Target, the sulfur carrier protein TusA from Histophilus somni: MTDIIVTQTLNTIGLRCPEPIMLLRKKIRHMQEGETLLILADDPATTRDIPSFCQFMDHNLLKSDLENTPFKYWIKKGK

Starting antibody Fv: VH: EVQLVQSGAEVKKPGESLKISCKGSGYSFAGNWIAWVRQMPGKGLEWMGMIFPSTSDTRYSPSFQGQVTISADKSITTAYLQWSSLKASDTAMYYCARDNPLSLIPLDYWGQGTLVTVSS VL: DIVMTQTPLSSPVTLGQPASISCRSSQSLLNMFEMQMLSWLQQRPGQPPRLLIYKASDRFSGVPDRFSGSGAGTDFTLKISRVEAEDVGVYYCMQDVQDPPTFGGGTKVEIK

Co-folded model of the target and the binder:
């Protein structure tokens, strides 16, 4: 099994659009390029917003787990 | 090999209940939205609502809110569209379609359709 | 709800000639991530709809390159560079920038 080494975690469980994306933007801005963030969410809007954010900001969405709540997204900071 | 297979055509009378199904295979069913789309005879497409099976979060178009129930059973990878009391105006073709959020591609695969005929 | 208006309602086309279908939305389809949330669907006679184009201009897998999408904001176009017999059917635009997603009224492409 390939384990993803997580540098930081962000918990957005219970939060709803736009709060999860706002916190994600703030958190990842203070990370170093190449570091990995695990974000937890239960808002269905994040299923579209987080992949869109990663594409827009050129961050790498390494892995997602949407099968059960909480949703899990592993994001590698780009640039 | 993504497939959405819908239940067969239905002939019903006004006032009867009905539940039609859409079975997904070849992908993570619980991690994708399933939408329902109505097409009345000779008419265009109308988005009815959608469900995210992992959470059962359900969204309805205002036109269909309270008119139908959308549900899913992720253990058998099946979504449902349901009426408690059919009307003749419910006569239509009903499609299910997948909305794949991680790829950002909406309604990328469609079921074959279920024809519902409601007449006296 | 965002109103989607398609023109023309019917487009008779000679085989091998181009066809062009317009879709206008009542509001901008640009989302906060600078994506144009406009898709094009094709429905051949007796068949379910199928996706052709998403994000205004991206071709879905298996869609021939004679289909192209363009536009931004409120004005979008689907073009078929050389119409083939199998292209007969009804074409729909769809927005999913905000809920509920809404469809255009459809444009019928037929061979004259």
């Amino acid at each position: 099994m390939t384990d993803i080494i997580v540098t930081q975690t962000l918990n957005t469980i219970g939060l709803r659009c736009p709060e999860p994306i706002m916190l994600l933007r703030k958190k990842i801005r203070h990370m170093q390029e190449g570091e990995t963030l695990l974000i937890l969410a239960d808002d269905p809007a994040t299923t579209r917003d987080i992949p869109s954010f990663c594409q827009f900001m050129d961050h790498n969405l390494l892995k997602s787990d949407l099968e059960n709540t909480p949703f899990k997204y592993w994001i590698k900071k780009g640039k | 090999e993504v497939q959405l297979v819908q239940s067969g055509a239905e002939v019903k009378k006004p006032g009867e209940s009905l539940k039609i199904s859409c079975k997904g295979s070849g992908y993570s069913f619980a991690g994708n939205w399933i939408a329902w789309v109505r097409q009345m005879p000779g008419k265009g497409l109308e988005w009815m609502g959608m469900i995210f099976p992992s959470t059962s979060d359900t969204r309805y178009s205002p036109s269909f809110q309270g008119q139908v129930t959308i549900s899913a059973d992720k253990s058998i990878t099946t979504a449902y569209l349901q009426w408690s009391s059919l009307k003749a105006s419910d006569t239509a073709m009903y499609y299910c379609a997948r909305d794949n959020p991680l790829s950002l591609i909406p309604l990328d695969y469609w079921g074959q359709g279920t024809l519902v005929t409601v007449s006296s | 709800d965002i109103v989607m208006t398609q023109t023309p309602l019917s487009s008779p086309v000679t085989l091998g000639q181009p066809a062009s279908i317009s879709c206008r939305s009542s509001q901008s389809l640009l989302n906060m991530f600078e994506m144009q949330m406009l898709s094009w669907l094709q429905q051949r006679p007796g068949q379910p709809p199928r996706l052709l184009i998403y994000k205004a201009s991206d071709r879905f897998s298996g869609v021939p390159d004679r289909f192209s999408g363009s536009g931004a904001g409120t004005d979008f176009t689907l073009k078929i560079s050389r119409v083939e017999a199998e292209d007969v059917g009804v074409y729909y635009c769809m927005q999913d920038v905000q809920d509920p997603p809404t469809f255009g009224g459809g444009t019928k492409v037929e061979i004259k």

The site on TusA has a helical face (I21, P44, T47, R48, D49, P51, S52, F53, Q55 and F56) and an adjoining region of strands (L61, S64 and F71) and loop (L66 to T69). In the starting design, CDR-H1 and CDR-H2 cover the loop, F71, P44 and T47. CDR-H3 reaches from L66 across to Q55, and CDR-L1 lies along the helix from D49 to F56.

All structures here are predicted, and every binding outcome is computed from them rather than measured. Numbering is sequential along each chain. Antibody residues are marked VH or VL, and unmarked residues belong to TusA. Each trial modifies the current lead, initially the starting design, and is compared with it.

## Trial 1: VH S28R/M50Q/L104T

VH S28R/M50Q/L104T is predicted to leave binding about unchanged and is not retained. VH R28 turns a hydrogen bond with E67 into a salt bridge. VH T104 still touches P51 and Q55 and adds a hydrogen bond to Q55, but gives up the leucine's contact with S52. VH position 50 has no persistent target contact in either form. Gains and losses may offset each other.

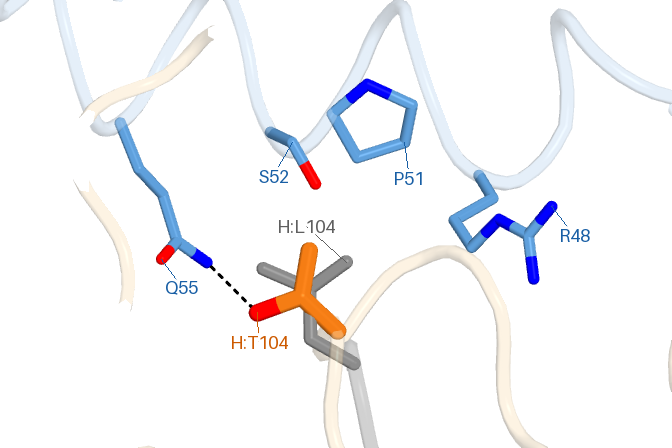
VH L104T beside R48, P51, S52 and Q55, with the old side chain gray, the new one orange and target residues blue. Throughout, dashed lines are the polar contacts of just the one model drawn; the text counts only contacts that most of the models share.

## Trial 2: VH G31V/I34L

VH G31V/I34L is computed to be favorable and becomes the current lead. In CDR-H1, VH G31 only grazes L66, whereas valine rests against both L66 and E67. VH position 34 makes no lasting target contact before or after. VH S28 and VH A30 lose hold of E67, while VL F33 gains I21. Nonpolar coverage of the loop by valine is a plausible cause, although neither replacement is tested alone.

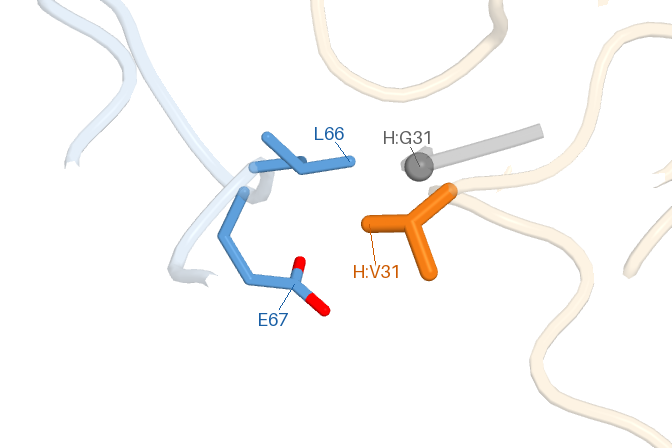
VH G31V with target residues L66 and E67.

## Trial 3: VL E34M

VL E34M is computed to be roughly neutral, so the current lead stands. Glutamate and methionine both lie against F56, and VL M32 picks up a contact with D49. This CDR-L1 position appears to tolerate either a charged or a nonpolar side chain, perhaps because both offer methylene groups to the ring.

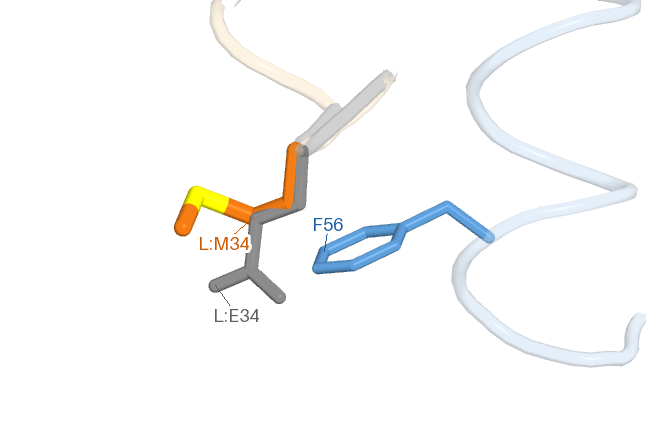
VL E34M next to target residue F56.

## Trial 4: VL M35T

VL M35T is predicted to weaken binding and is discarded. Methionine reaches S52 and Q55 on the helix, while the shorter, branched threonine makes no consistent target contact. New contacts from VL M32 to I21 and D49, and from VH T55 to N68, apparently do not make up for the lost reach.

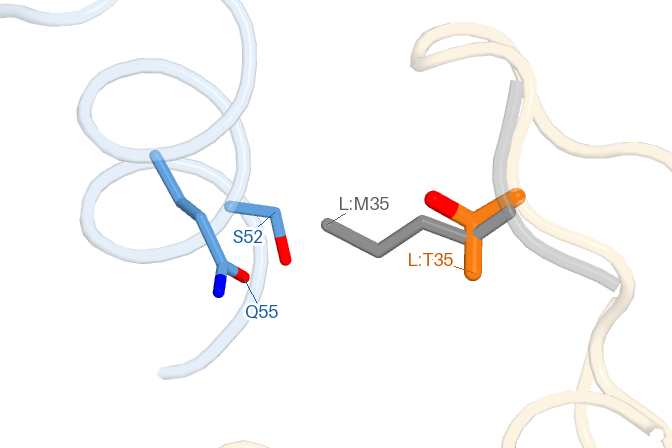
VL M35T with target residues S52 and Q55.

## Trial 5: VH L104F

In CDR-H3, VH L104F is computed to be unfavorable, and leucine stays. Phenylalanine meets P51, S52 and Q55 just as leucine does. Nearby, VH P101 gains R48 and VH L102 gains P51, so the contacts do not explain the result. The larger, rigid ring may fit this helical surface less comfortably.

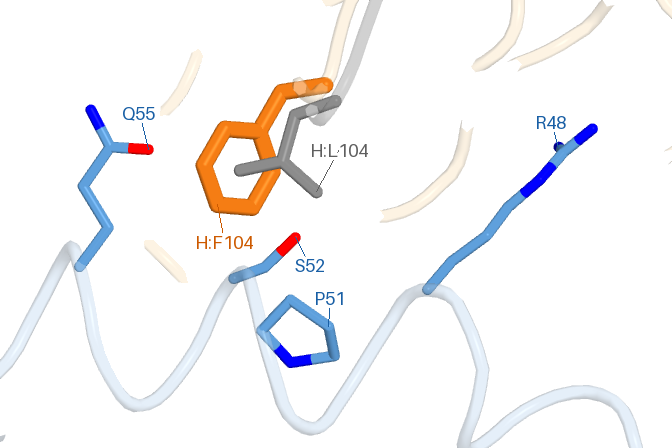
VH L104F beside target residues R48, P51, S52 and Q55.

## Trial 6: VH T55I/L104F

The pair VH T55I/L104F is predicted to weaken binding and is not kept. Isoleucine extends the reach of VH position 55 from F71 to N68 and T69, while VH F104 keeps the leucine's partners. Elsewhere, VH V31 loses E67, VH P101 exchanges T47 for R48, and VL M35 loses Q55. Given trial 5, the phenylalanine is the likelier liability.

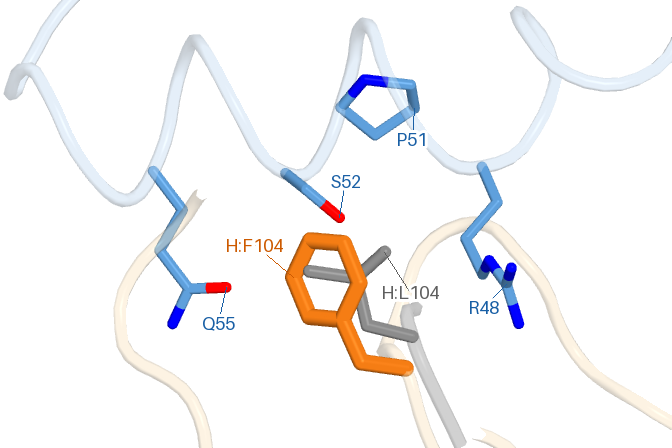
VH L104F in the paired variant, with R48, P51, S52 and Q55.

## Trial 7: VH T55I

On its own, VH T55I is predicted to strengthen binding, and it joins the current lead. Threonine at this CDR-H2 position touches only F71, whereas isoleucine also lies against N68 and T69, with no contact changes elsewhere. Isoleucine keeps threonine's β-branch and replaces its hydroxyl with an ethyl group, which probably fills the space between loop and ring. The result also points to VH L104F as the burden in trial 6.

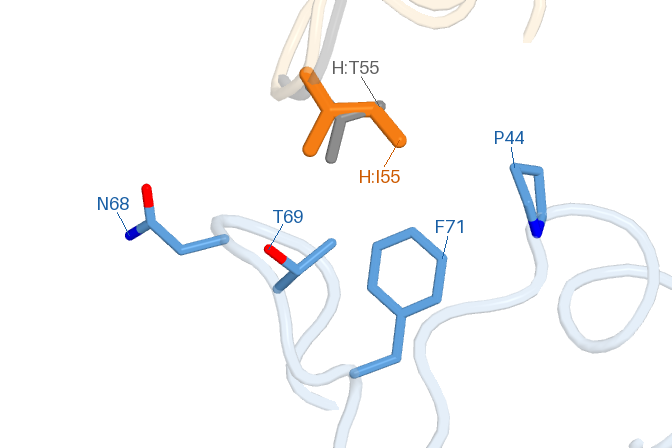
VH T55I among target residues P44, N68, T69 and F71.

## Trial 8: VH W33Y

VH W33Y is computed to be favorable and is carried forward. Both aromatic residues hydrogen-bond to T47, but tryptophan leans on P44 and tyrosine on R48. Aromatic rings often sit well against arginine, so this change of partner may account for the gain.

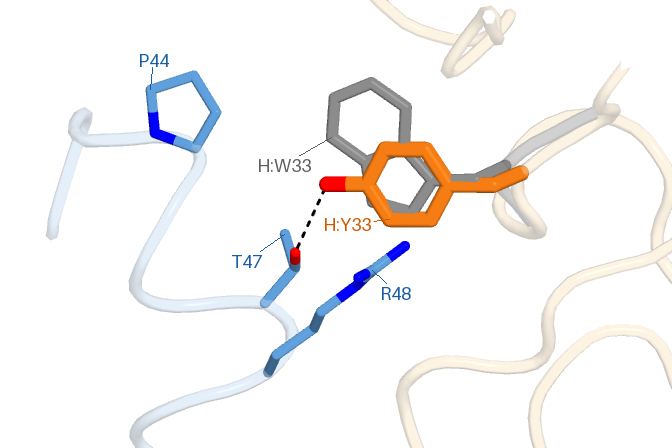
VH W33Y with target residues P44, T47 and R48.

## Trial 9: VH V31I/I55L

VH V31I/I55L is predicted to weaken binding greatly and is set aside. VH I31 keeps the valine's contacts with L66 and E67. VH L55 retains F71 but leaves N68 and T69 for P44, which VH D57 no longer touches. Moving the branch point outward may steer VH position 55 away from the loop, though extra bulk at VH position 31 could also contribute.

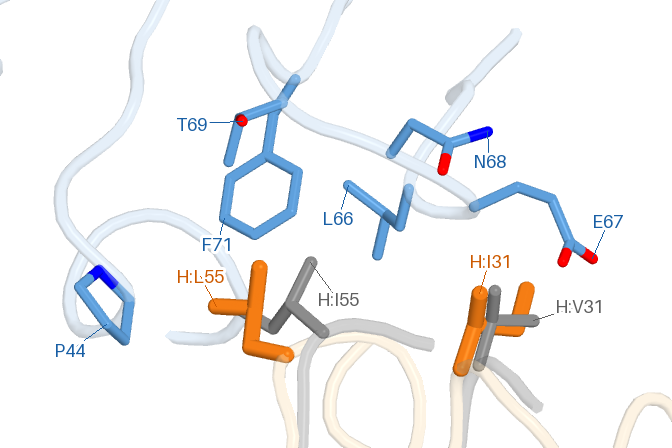
VH V31I/I55L with P44, L66, E67, N68, T69 and F71.

## Trial 10: VH V31P/Y33W/L104G

The combination VH V31P/Y33W/L104G is computed to be unfavorable, leaving the current lead in place. VH P31 still meets L66 and E67, and VH W33 returns from R48 to P44 while keeping the T47 hydrogen bond. Glycine at VH position 104 gives up P51, S52 and Q55 entirely. VH S28 regains its bond to E67, but VH I55 loses N68. Uncovering the helix is a reasonable explanation, though the individual effects are not separated.

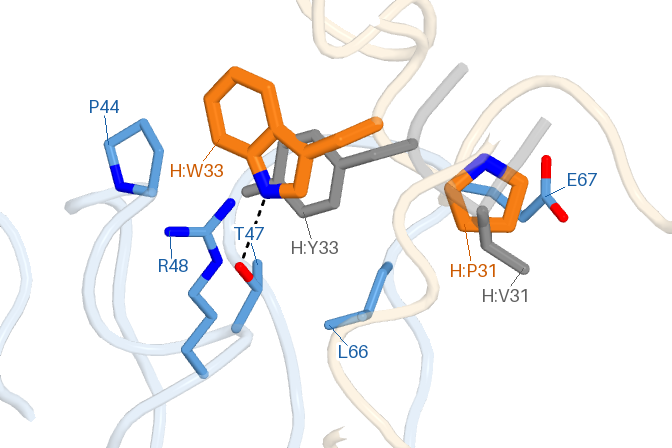
VH V31P/Y33W with P44, T47, R48, L66 and E67.

## Trial 11: VH I55S and VL F33H

VH I55S with VL F33H is computed to be strongly unfavorable, and neither is retained. In the current lead, VH I55 covers N68, T69 and F71, and VL F33 nestles among I21, D49, S52, F53 and F56. The variant cannot be placed reliably on TusA, so its contacts are unknown. Making both side chains more polar may remove hydrophobic support from separate parts of the site at once.

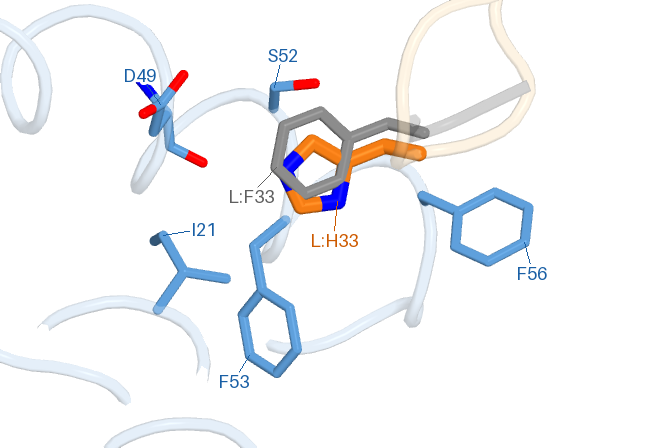
VL F33H with target residues I21, D49, S52, F53 and F56.

## Trial 12: VH S103A/I105L

VH S103A/I105L is predicted to strengthen binding slightly and becomes the current lead. Neither CDR-H3 position has a sustained target contact before or after. However, VL D96 in CDR-L3 gains a salt bridge and a backbone hydrogen bond with R48. The effect is presumably indirect, perhaps a small adjustment of the loops that brings the acid to the arginine.

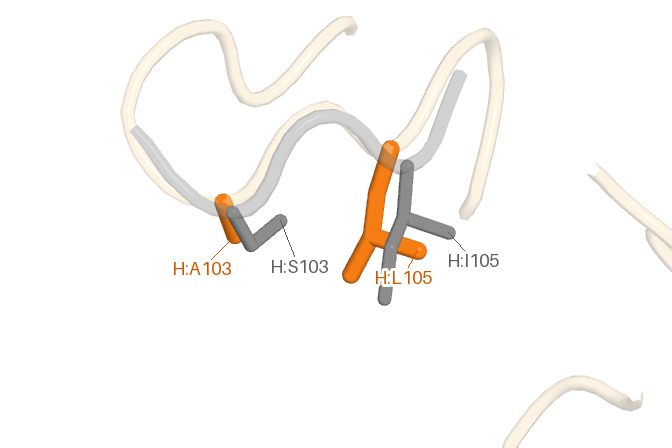
VH S103A/I105L, with no target residue close enough to be drawn.

## Trial 13: VH Y33W/P101R and VL P101A

Together, VH Y33W/P101R and VL P101A are computed to be favorable, and all enter the current lead. VH Y33, which by this stage hydrogen-bonds to T47 and the P44 backbone, gives way to a tryptophan that keeps the T47 bond and rests on P44. VH P101 touches T47, whereas VH R101 lies against R48, bringing like charges close. VL position 101 has no regular target contact in either form. VL M37 gains a contact with R48, and VH D99 loses a salt bridge to it.

These contacts do not readily explain the gain. Arginines can stack when a nearby acid, here possibly VL D96, offsets their charge, and removing prolines may let the loops settle differently. No single replacement can be credited.

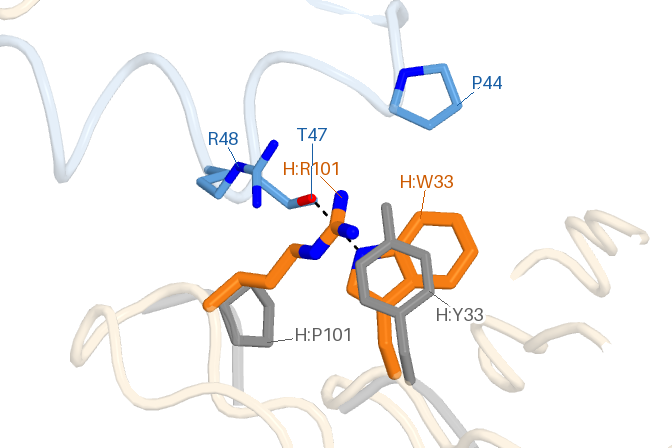
VH Y33W/P101R with target residues P44, T47 and R48.

## Trial 14: VH S54K/R59Y/L104E

VH S54K/R59Y/L104E is predicted to weaken binding sharply and is dropped. Beforehand, VH S54 hydrogen-bonds to the L66 backbone and touches E67, VH R59 just brushes P44, and VH L104 covers P51, S52 and Q55. The variant's position on TusA is too uncertain for contacts to be assigned. Lysine may be too long for the serine's place, and glutamate may be costly to bury beside P51.

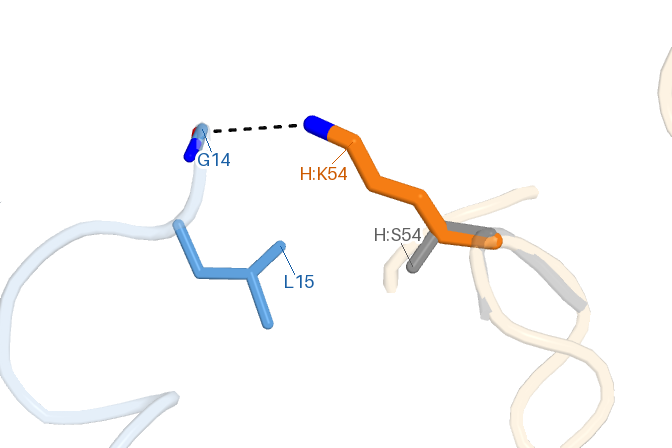
VH S54K, with the old binder laid onto the new pose and target residues G14 and L15 drawn.

## Trial 15: VL F33L

The single replacement VL F33L is computed to be highly unfavorable, so phenylalanine remains. Leucine keeps S52, F53 and F56 but no longer reaches I21 or D49, which VL M32 takes up. Neighboring contacts also disappear: VH L104 with P51, VL E34 with F56, and VL M35 with S52. Hydrophobicity alone seems insufficient here, and the broad aromatic ring probably helps seat the surrounding residues on the helix.

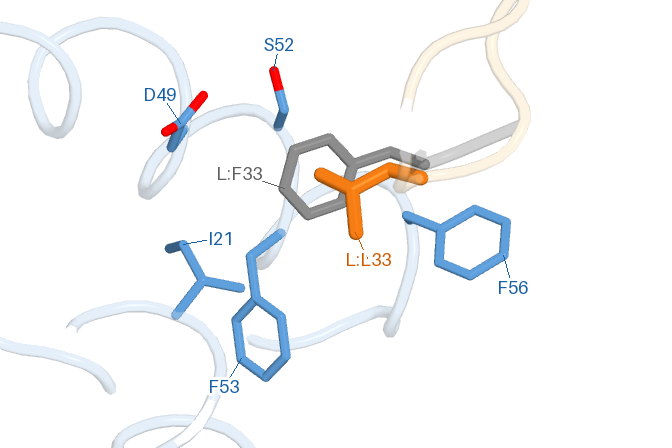
VL F33L among target residues I21, D49, S52, F53 and F56.

## The resulting design and what TusA favors

The best design is that of trial 13, which is predicted to bind far more strongly than the start. It carries VH G31V/I34L/T55I/P101R/S103A/I105L and VL P101A, with VH position 33 back at tryptophan, and its interface is modelled with confidence.

Final design: VH: EVQLVQSGAEVKKPGESLKISCKGSGYSFAVNWLAWVRQMPGKGLEWMGMIFPSISDTRYSPSFQGQVTISADKSITTAYLQWSSLKASDTAMYYCARDNRLALLPLDYWGQGTLVTVSS VL: DIVMTQTPLSSPVTLGQPASISCRSSQSLLNMFEMQMLSWLQQRPGQPPRLLIYKASDRFSGVPDRFSGSGAGTDFTLKISRVEAEDVGVYYCMQDVQDPATFGGGTKVEIK

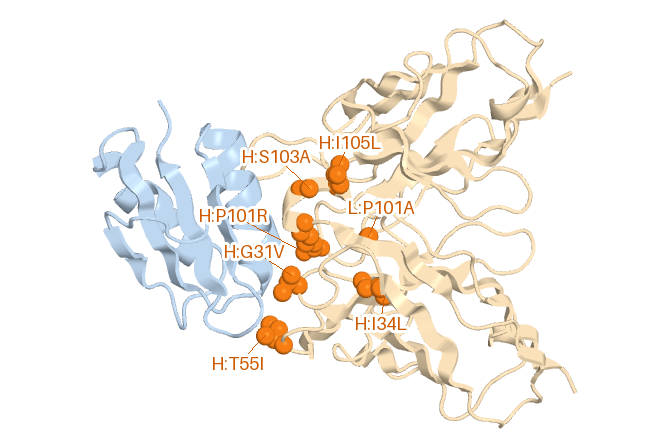
The whole final complex, with TusA pale blue, the antibody pale orange and side chains that differ from the start as orange spheres.

On the helical face, the predictions favor phenylalanine at VL position 33 against I21, F53 and F56, a long methionine at VL position 35 reaching S52 and Q55, and a medium-sized, uncharged residue such as leucine at VH position 104. Along the loop, they favor isoleucine at VH position 55 and valine at VH position 31, the latter introduced together with VH I34L. VH F52 and the hydrogen bond from VH S54 to the L66 backbone complete that region. Between the two regions, VH position 33 suits an aromatic residue that can hydrogen-bond to T47, and R48 finds an acidic partner in VL D96.

The clearest replacements to avoid are leucine at VL position 33, threonine at VL position 35 and phenylalanine at VH position 104, each computed to be unfavorable alone. Combined replacements argue, less directly, against histidine at VL position 33, leucine or serine at VH position 55, lysine at VH position 54, and glycine or glutamate at VH position 104. Overall, the predictions favor nonpolar side chains of closely matched shape over simply adding bulk or contacts.